# Interface replacements in a minibinder against PdxT

The target is pyridoxal 5'-phosphate synthase subunit PdxT from *Mycolicibacterium smegmatis*.

Target sequence: TAHVGVLALQGDTREHLAALREAGAEASTVRRLSELAAVDALVIPGGESTAISHLLREFDLLEPLRARIAEGMPCYGSCAGMILLATEIADAGVPGRAAVPLKGIDMTVRRNAFGRQVDSFEGDIDFVGLDTPVHAVFIRAPWVERIGPDVEVLARADDHIVAVRQGPMFATAFHPEVTGDRRIHKLFVDSL

Starting binder sequence: MSLKEELEIYINVMAPVDEENADLQIVYDAARDFVKEKGEAVTLAEIIQFIKETFKEHGLDEEEKKNFLENLANFETVENYDELVLQ

Predicted structure:
Amino acid sequence: TAHVGVLALQGDTREHLAALREAGAEASTVRRLSELAAVDALVIPGGESTAISHLLREFDLLEPLRARIAEGMPCYGSCAGMILLATEIADAGVPGRAAVPLKGIDMTVRRNAFGRQVDSFEGDIDFVGLDTPVHAVFIRAPWVERIGPDVEVLARADDHIVAVRQGPMFATAFHPEVTGDRRIHKLFVDSL
Amino acid sequence: MSLKEELEIYINVMAPVDEENADLQIVYDAARDFVKEKGEAVTLAEIIQFIKETFKEHGLDEEEKKNFLENLANFETVENYDELVLQ
Repeated sequence: TAHVGVLALQGDTREHLAALREAGAEASTVRRLSELAAVDALVIPGGESTAISHLLREFDLLEPLRARIAEGMPCYGSCAGMILLATEIADAGVPGRAAVPLKGIDMTVRRNAFGRQVDSFEGDIDFVGLDTPVHAVFIRAPWVERIGPDVEVLARADDHIVAVRQGPMFATAFHPEVTGDRRIHKLFVDSL
Repeated sequence: MSLKEELEIYINVMAPVDEENADLQIVYDAARDFVKEKGEAVTLAEIIQFIKETFKEHGLDEEEKKNFLENLANFETVENYDELVLQ
């Protein structure tokens, strides 16, 4: 049985924990180094990517997490988690308070990309590996602007890349945890 | 790190700095002062209750209160989460 952590510095963790357990994983929160060391894989929830970056540094987790990712620890990032898993972040924030990349997926992610016109929206999108569309909820969501040659596109919304995979790393711009559709968490757990 | 130290860091990182969030700034300032006064004896239950009262006193947005409390609950296992956070 895989032990999957959920990063619990900022953002809602409860639905991610439930979804992982329903998918057959042992799941627990991670906010300390010993907890990070104990897990086989990590989910990075949505939230405020600049705040999560600052908290990772203040809790002494930033470099250990980068090291686990560089070693190939499977990670799934939702929304802010997608931003953080990138190698490059467009519109990362102001110097000193900017989101910092964890460099798990060779991509450039634009923070808050769906714009000021719409703070949130939702819709059905096709998703590679699932038989029927996902009802995706986007909340101040990013999109992927560039991918490297080893990155697989899993979903698009309005011709923008909103879900990707590279090796053991997985990311969505939207929040599968808020609709109760557990298929994306199941896809991640099954890949472990 | 102690719970006091974790809360101080969290409150400082998340505190708004702009005038558009002046009402929310009041809550963060009050929370900071509460943690300082309680010192190492502070409990998660105490600060959650304090935050509920502060939001009520100032008539502040229920969704902002919910989000604040849900994030605080991340800092330790909360045996009575629904009672503390959702009520």

All structures and outcomes here come from computation, not from laboratory measurement.

## Helices 1, 4 and 5 and the N-terminus

The first mutant combines Glu6→Ala and Asn71→Leu. Its predicted affinity sinks far below that of the parent, meaning the best design so far, here the starting binder. In the parent, Glu6 on helix 1 forms salt bridges with target Arg31 and Arg32 and rests against target Phe59, while Asn71 on helix 4 hydrogen-bonds to the backbone of target Gly11. Neither new side chain can make those polar interactions. The mutant has no reliable pose, and the two effects cannot be separated.

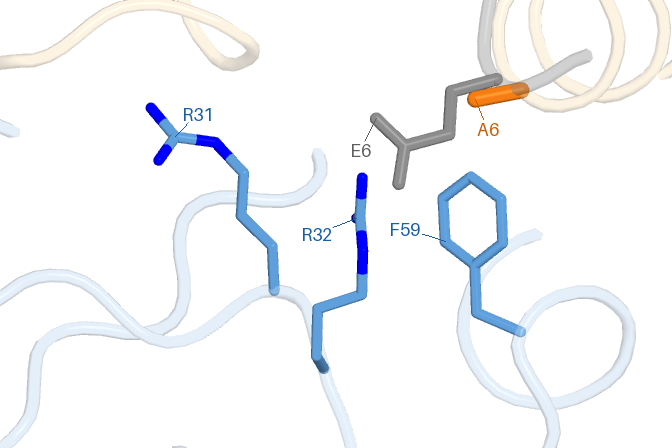
Glu6→Ala beside target Arg31, Arg32 and Phe59, with the old side chain gray, the new one orange and target residues blue. Dashes in these pictures mark polar contacts in a single prediction; some don't hold up in repeat predictions, and the text doesn't count them.

If you make Val78→Pro in helix 5, predicted binding goes down. Neither valine nor proline holds a steady contact with the target here, so the contacts do not explain the loss.

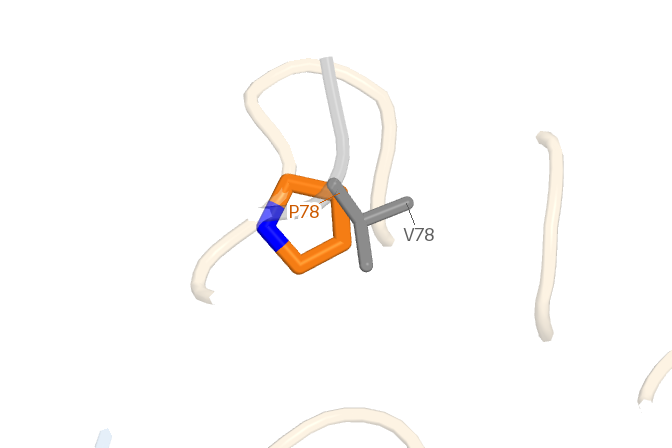
Val78→Pro, with no target residue near enough to draw.

With Asn71→Ser and Asn74→Gln introduced in helix 4, computed affinity falls steeply. Both of the parent's asparagines hydrogen-bond to the backbone of target Gly11, and Asn74 also bonds to target Thr13 and touches target Ala8. The mutant cannot be placed on the target with confidence. Both new residues are still polar, so side-chain length may matter at one or both sites.

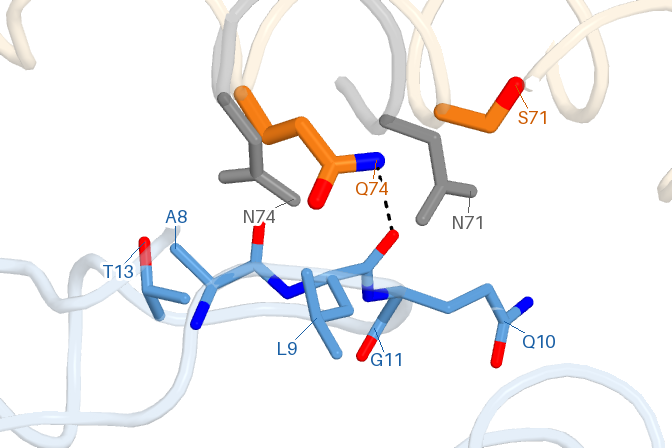
Asn74→Gln and Asn71→Ser near target Ala8, Leu9, Gln10, Gly11 and Thr13.

Relative to the parent, the mutant with Met1→Val and Glu76→Thr is predicted to bind far worse. The parent's N-terminal Met1 lies against target Phe59, and its Glu76, on helix 4, only grazes target Arg31. No trustworthy pose emerges to show what fails. Threonine's branched side chain suits helices poorly, but either replacement could be responsible.

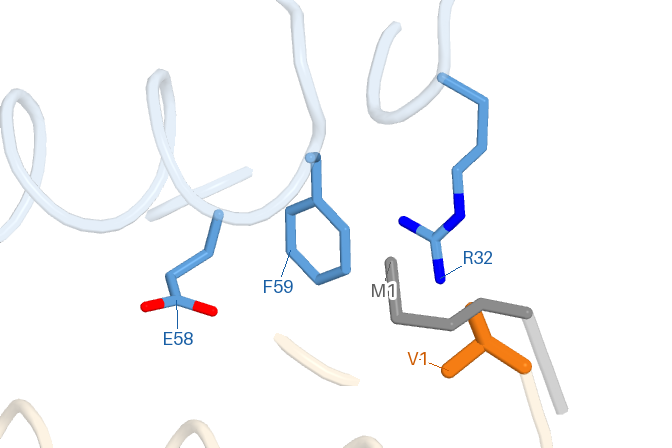
Met1→Val near target Arg32, Glu58 and Phe59.

## Along helix 1

The Pro16→Glu mutant's predicted affinity rises above the parent's. Pro16 has no lasting target contact, whereas Glu16 lies against target Arg97 and forms a salt bridge with it. Binder Glu19 also pairs with that arginine, and binder Val17 settles onto target Thr50 and Ala51, although contacts with target His54, Gln10 and Thr13 are lost. An acid near the arginine, removal of a proline from the helix, or both may help seat this end of helix 1. This mutant becomes the parent.

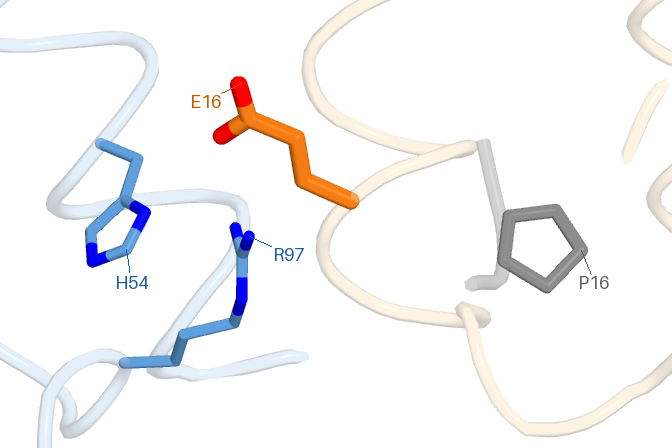
Pro16→Glu with target His54 and Arg97, the old binder overlaid on the new pose.

Make Met14→Asn in this binder, and modelled binding drops sharply. Met14 sits against target Ala51, while Asn14 instead hydrogen-bonds to target Gln10. Binder Val17 also leaves target Thr50. The new bond and the contacts gained elsewhere apparently cannot make up for methionine's flexible, nonpolar packing.

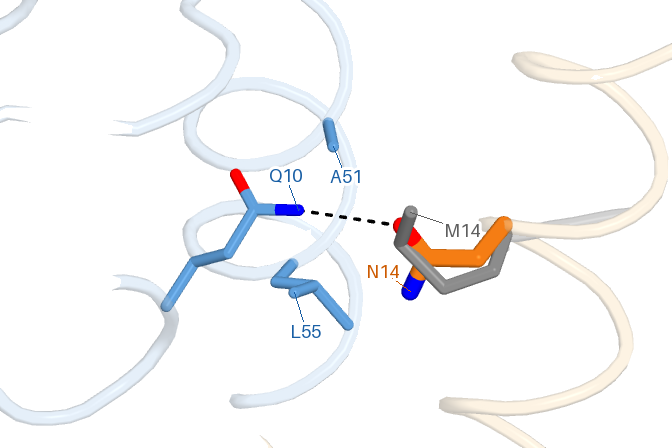
Met14→Asn among target Gln10, Ala51 and Leu55.

With Glu6→Gln and Met14→Tyr in place, expected affinity falls a long way. Gln6 still touches target Phe59 but, being neutral, loses the salt bridges to target Arg31 and Arg32. Tyr14 keeps the contact with target Ala51 and adds packing and a hydrogen bond to target Gln10. The missing charge is a plausible cause, though the bulky tyrosine may contribute.

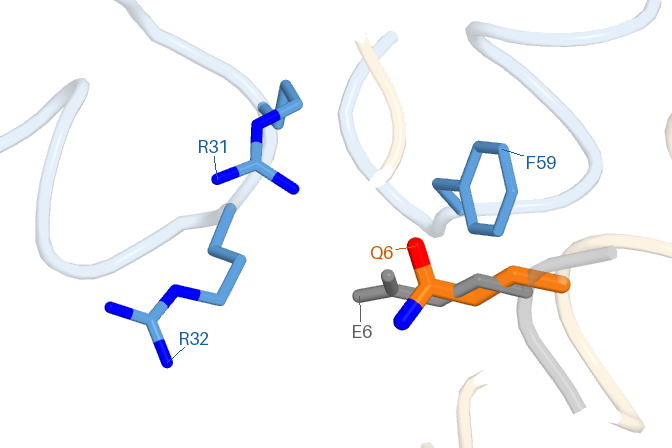
Glu6→Gln beside target Arg31, Arg32 and Phe59.

## Around target Arg31 and Leu55

Compared with the parent, Glu76→Trp is predicted to bind worse. Glu76 only skims target Arg31, whereas tryptophan packs against it, and binder Phe75 gains contacts with target Leu9 and Leu55. However, binder Asn71 loses its hydrogen bond to target Gly11, and binder Val17 leaves target Thr50. The extra packing seems not to repay these losses and the removal of an acid near an arginine.

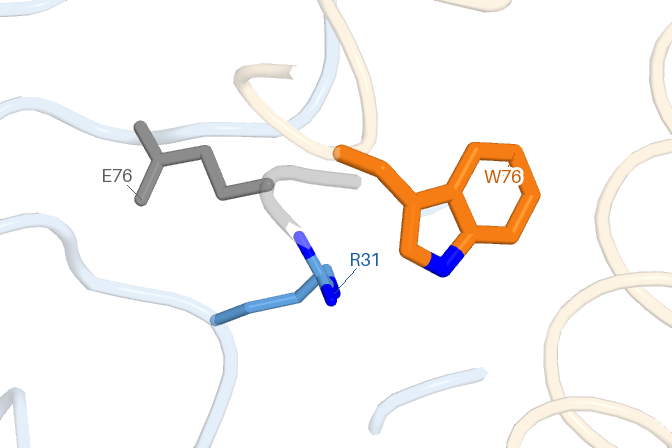
Glu76→Trp beside target Arg31, the old binder overlaid on the new pose.

The Glu6→Phe mutant's computed affinity sinks below the parent's. The ring keeps the contact with target Phe59 but cannot form glutamate's salt bridges to target Arg31 and Arg32. Among other shifts, binder Phe75 comes away from target Arg31. This single replacement suggests that position 6 needs negative charge as well as packing.

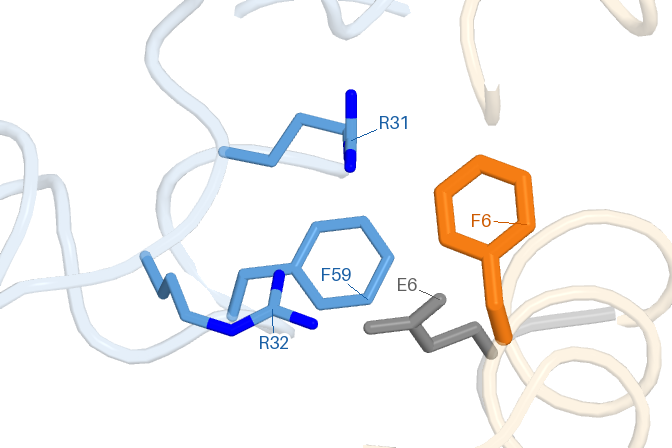
Glu6→Phe beside target Arg31, Arg32 and Phe59.

If you make Val13→Ala in helix 1, predicted binding weakens. Valine nestles against target Ala51 and Leu55, while alanine hardly reaches target His54, Leu55 and Glu58. Binder Glu16 and Val17 pick up contacts with that histidine, but the smaller side chain probably leaves the nonpolar patch underfilled.

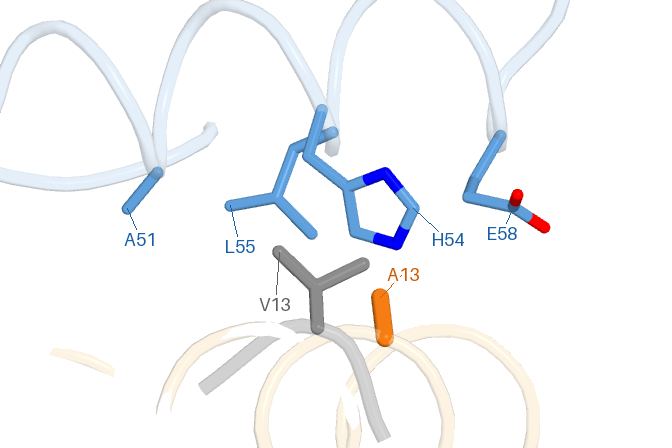
Val13→Ala facing target Ala51, His54, Leu55 and Glu58.

With Glu76→Leu introduced, modelled affinity falls steeply. Leucine, like glutamate, makes only glancing contact with target Arg31. Some packing appears elsewhere, but binder Tyr10 leaves target Leu55, and binder Asn71 again loses its bond to target Gly11. Both nonpolar replacements at position 76 thus remove a charge and disturb the same bond, suggesting that Glu76 helps position helix 4 despite its slight contact.

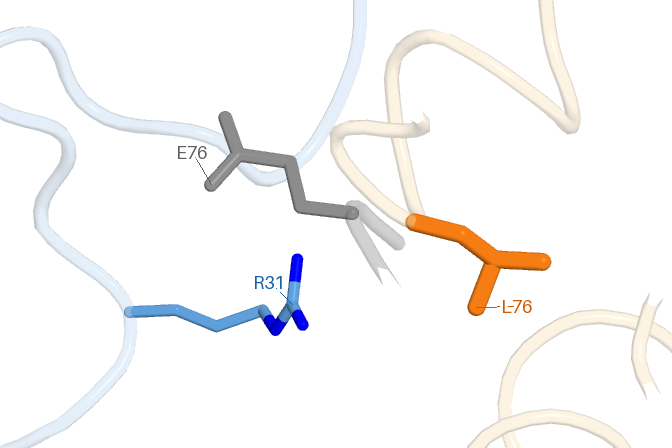
Glu76→Leu beside target Arg31, the old binder overlaid on the new pose.

Relative to the parent, the mutant with Glu6→Trp and Val13→Tyr is expected to bind far worse. Tryptophan cannot reproduce the salt bridges to target Arg31 and Arg32, and tyrosine may be too large for valine's place against target Ala51 and Leu55. Without a dependable pose, neither explanation can be singled out.

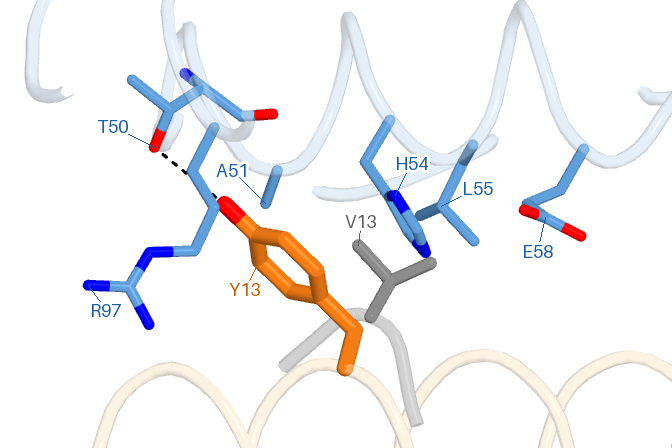
Val13→Tyr with target Thr50, Ala51, His54, Leu55, Glu58 and Arg97.

## The target loops at Gly11 and Arg97

The Asn74→Ser mutant's predicted affinity stays about level with the parent's. Asn74 hydrogen-bonds to the backbone of target Gly11. Ser74 tucks against target Ala8, Leu9 and Gln10, bonds to the backbone of that leucine, and uses its own backbone to bond with target Gly11 and Arg31. A small polar residue seems to offer an equivalent fit, and the parent keeps Asn74.

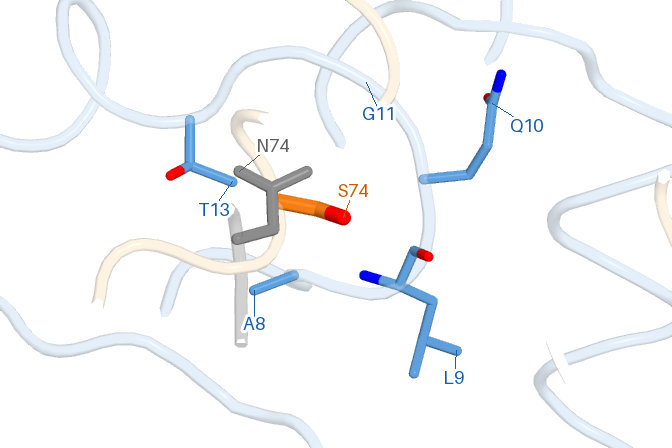
Asn74→Ser near target Ala8, Leu9, Gln10, Gly11 and Thr13.

Make Met1→Gln and Glu16→Asp together, and computed binding stays roughly put. Gln1 only brushes target Arg32 and Phe59, giving up methionine's packing on the ring. The shorter Asp16 scarcely reaches target Arg97 and loses the salt bridge. Neither contact appears essential, so the earlier gain at position 16 may owe more to nearby negative charge or to removing proline. Neither replacement is carried forward.

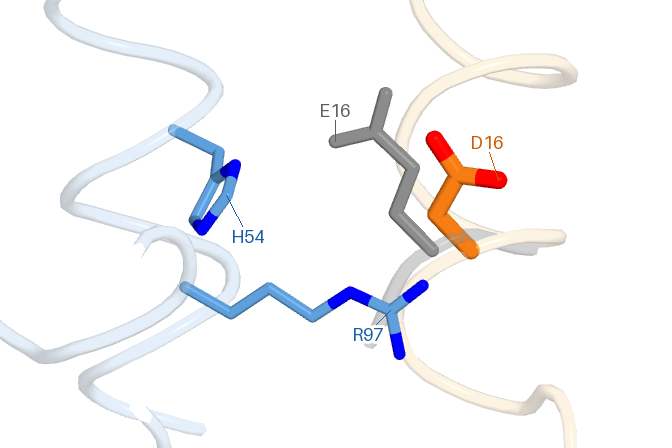
Glu16→Asp near target His54 and Arg97.

## Helices 4 and 5

With Glu70→Tyr and Val78→Pro introduced, predicted affinity rises. Neither old residue has a steady target contact in the parent. Now Tyr70 lies against target Arg14 and Pro78 meets target Leu17 and Thr29, while binder Val17 leaves target Thr50. Aromatic rings pack well along arginine, and the replacement also removes an acid that sits near target Asp12 in the starting design. Val78→Pro alone lowers predicted binding in the starting binder, so its effect seems to depend on context. Tyr70 is never tested alone, so the credit goes to the pair, and both are kept.

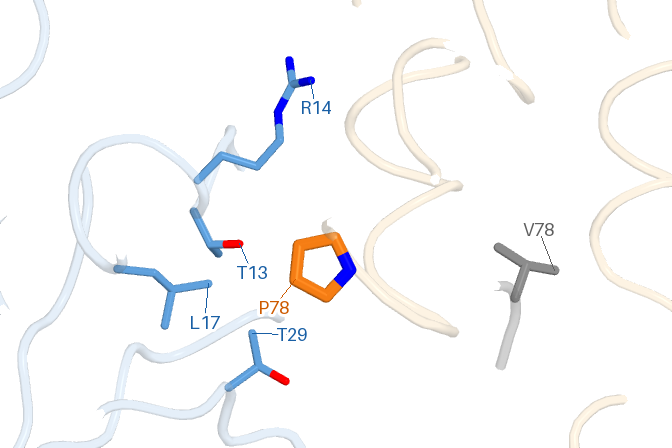
Val78→Pro with target Thr13, Arg14, Leu17 and Thr29, the old binder overlaid on the new pose.

## The whole interface

The best design carries Pro16→Glu, Glu70→Tyr and Val78→Pro. It is predicted to bind far better than the starting binder, with a confidently modelled interface.

Final sequence: MSLKEELEIYINVMAEVDEENADLQIVYDAARDFVKEKGEAVTLAEIIQFIKETFKEHGLDEEEKKNFLYNLANFETPENYDELVLQ

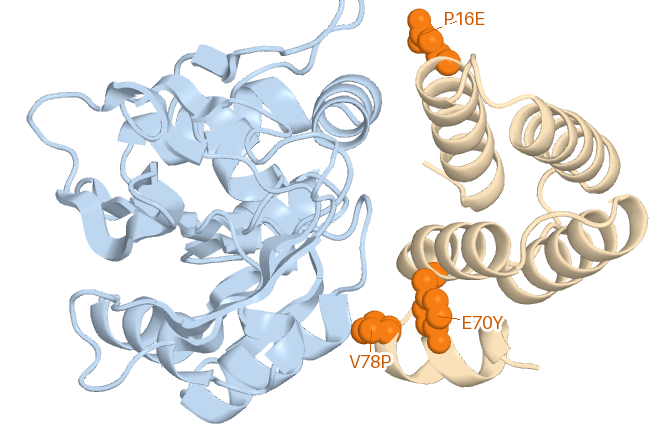
The final complex, with the target pale blue, the binder pale orange and side chains that differ from the start as orange spheres.

On helix 1, the predictions favor an acid at binder position 6, facing target Arg31 and Arg32. They also favor medium-sized nonpolar residues at 13 and 14, which join binder Ile9, Tyr10 and Val17 in covering target Ala51, Leu55 and Phe59. An acid in place of proline suits position 16, near target Arg97, although binder Glu19 supplies the salt bridge there in the final model.

On helices 4 and 5, they favor Asn71 and a small polar residue at 74 against the backbone of target Gly11, with Phe75 and Glu76 retained near target Arg31. Binder Tyr70 and Pro78 together extend the packing over target Arg14, Leu17 and Thr29, while binder Tyr81 and Asp82 also engage that arginine.

The predictions argue against removing the charge at binder position 6, shrinking Val13, putting a short polar residue at 14, or making position 76 hydrophobic, even when such replacements add contacts elsewhere.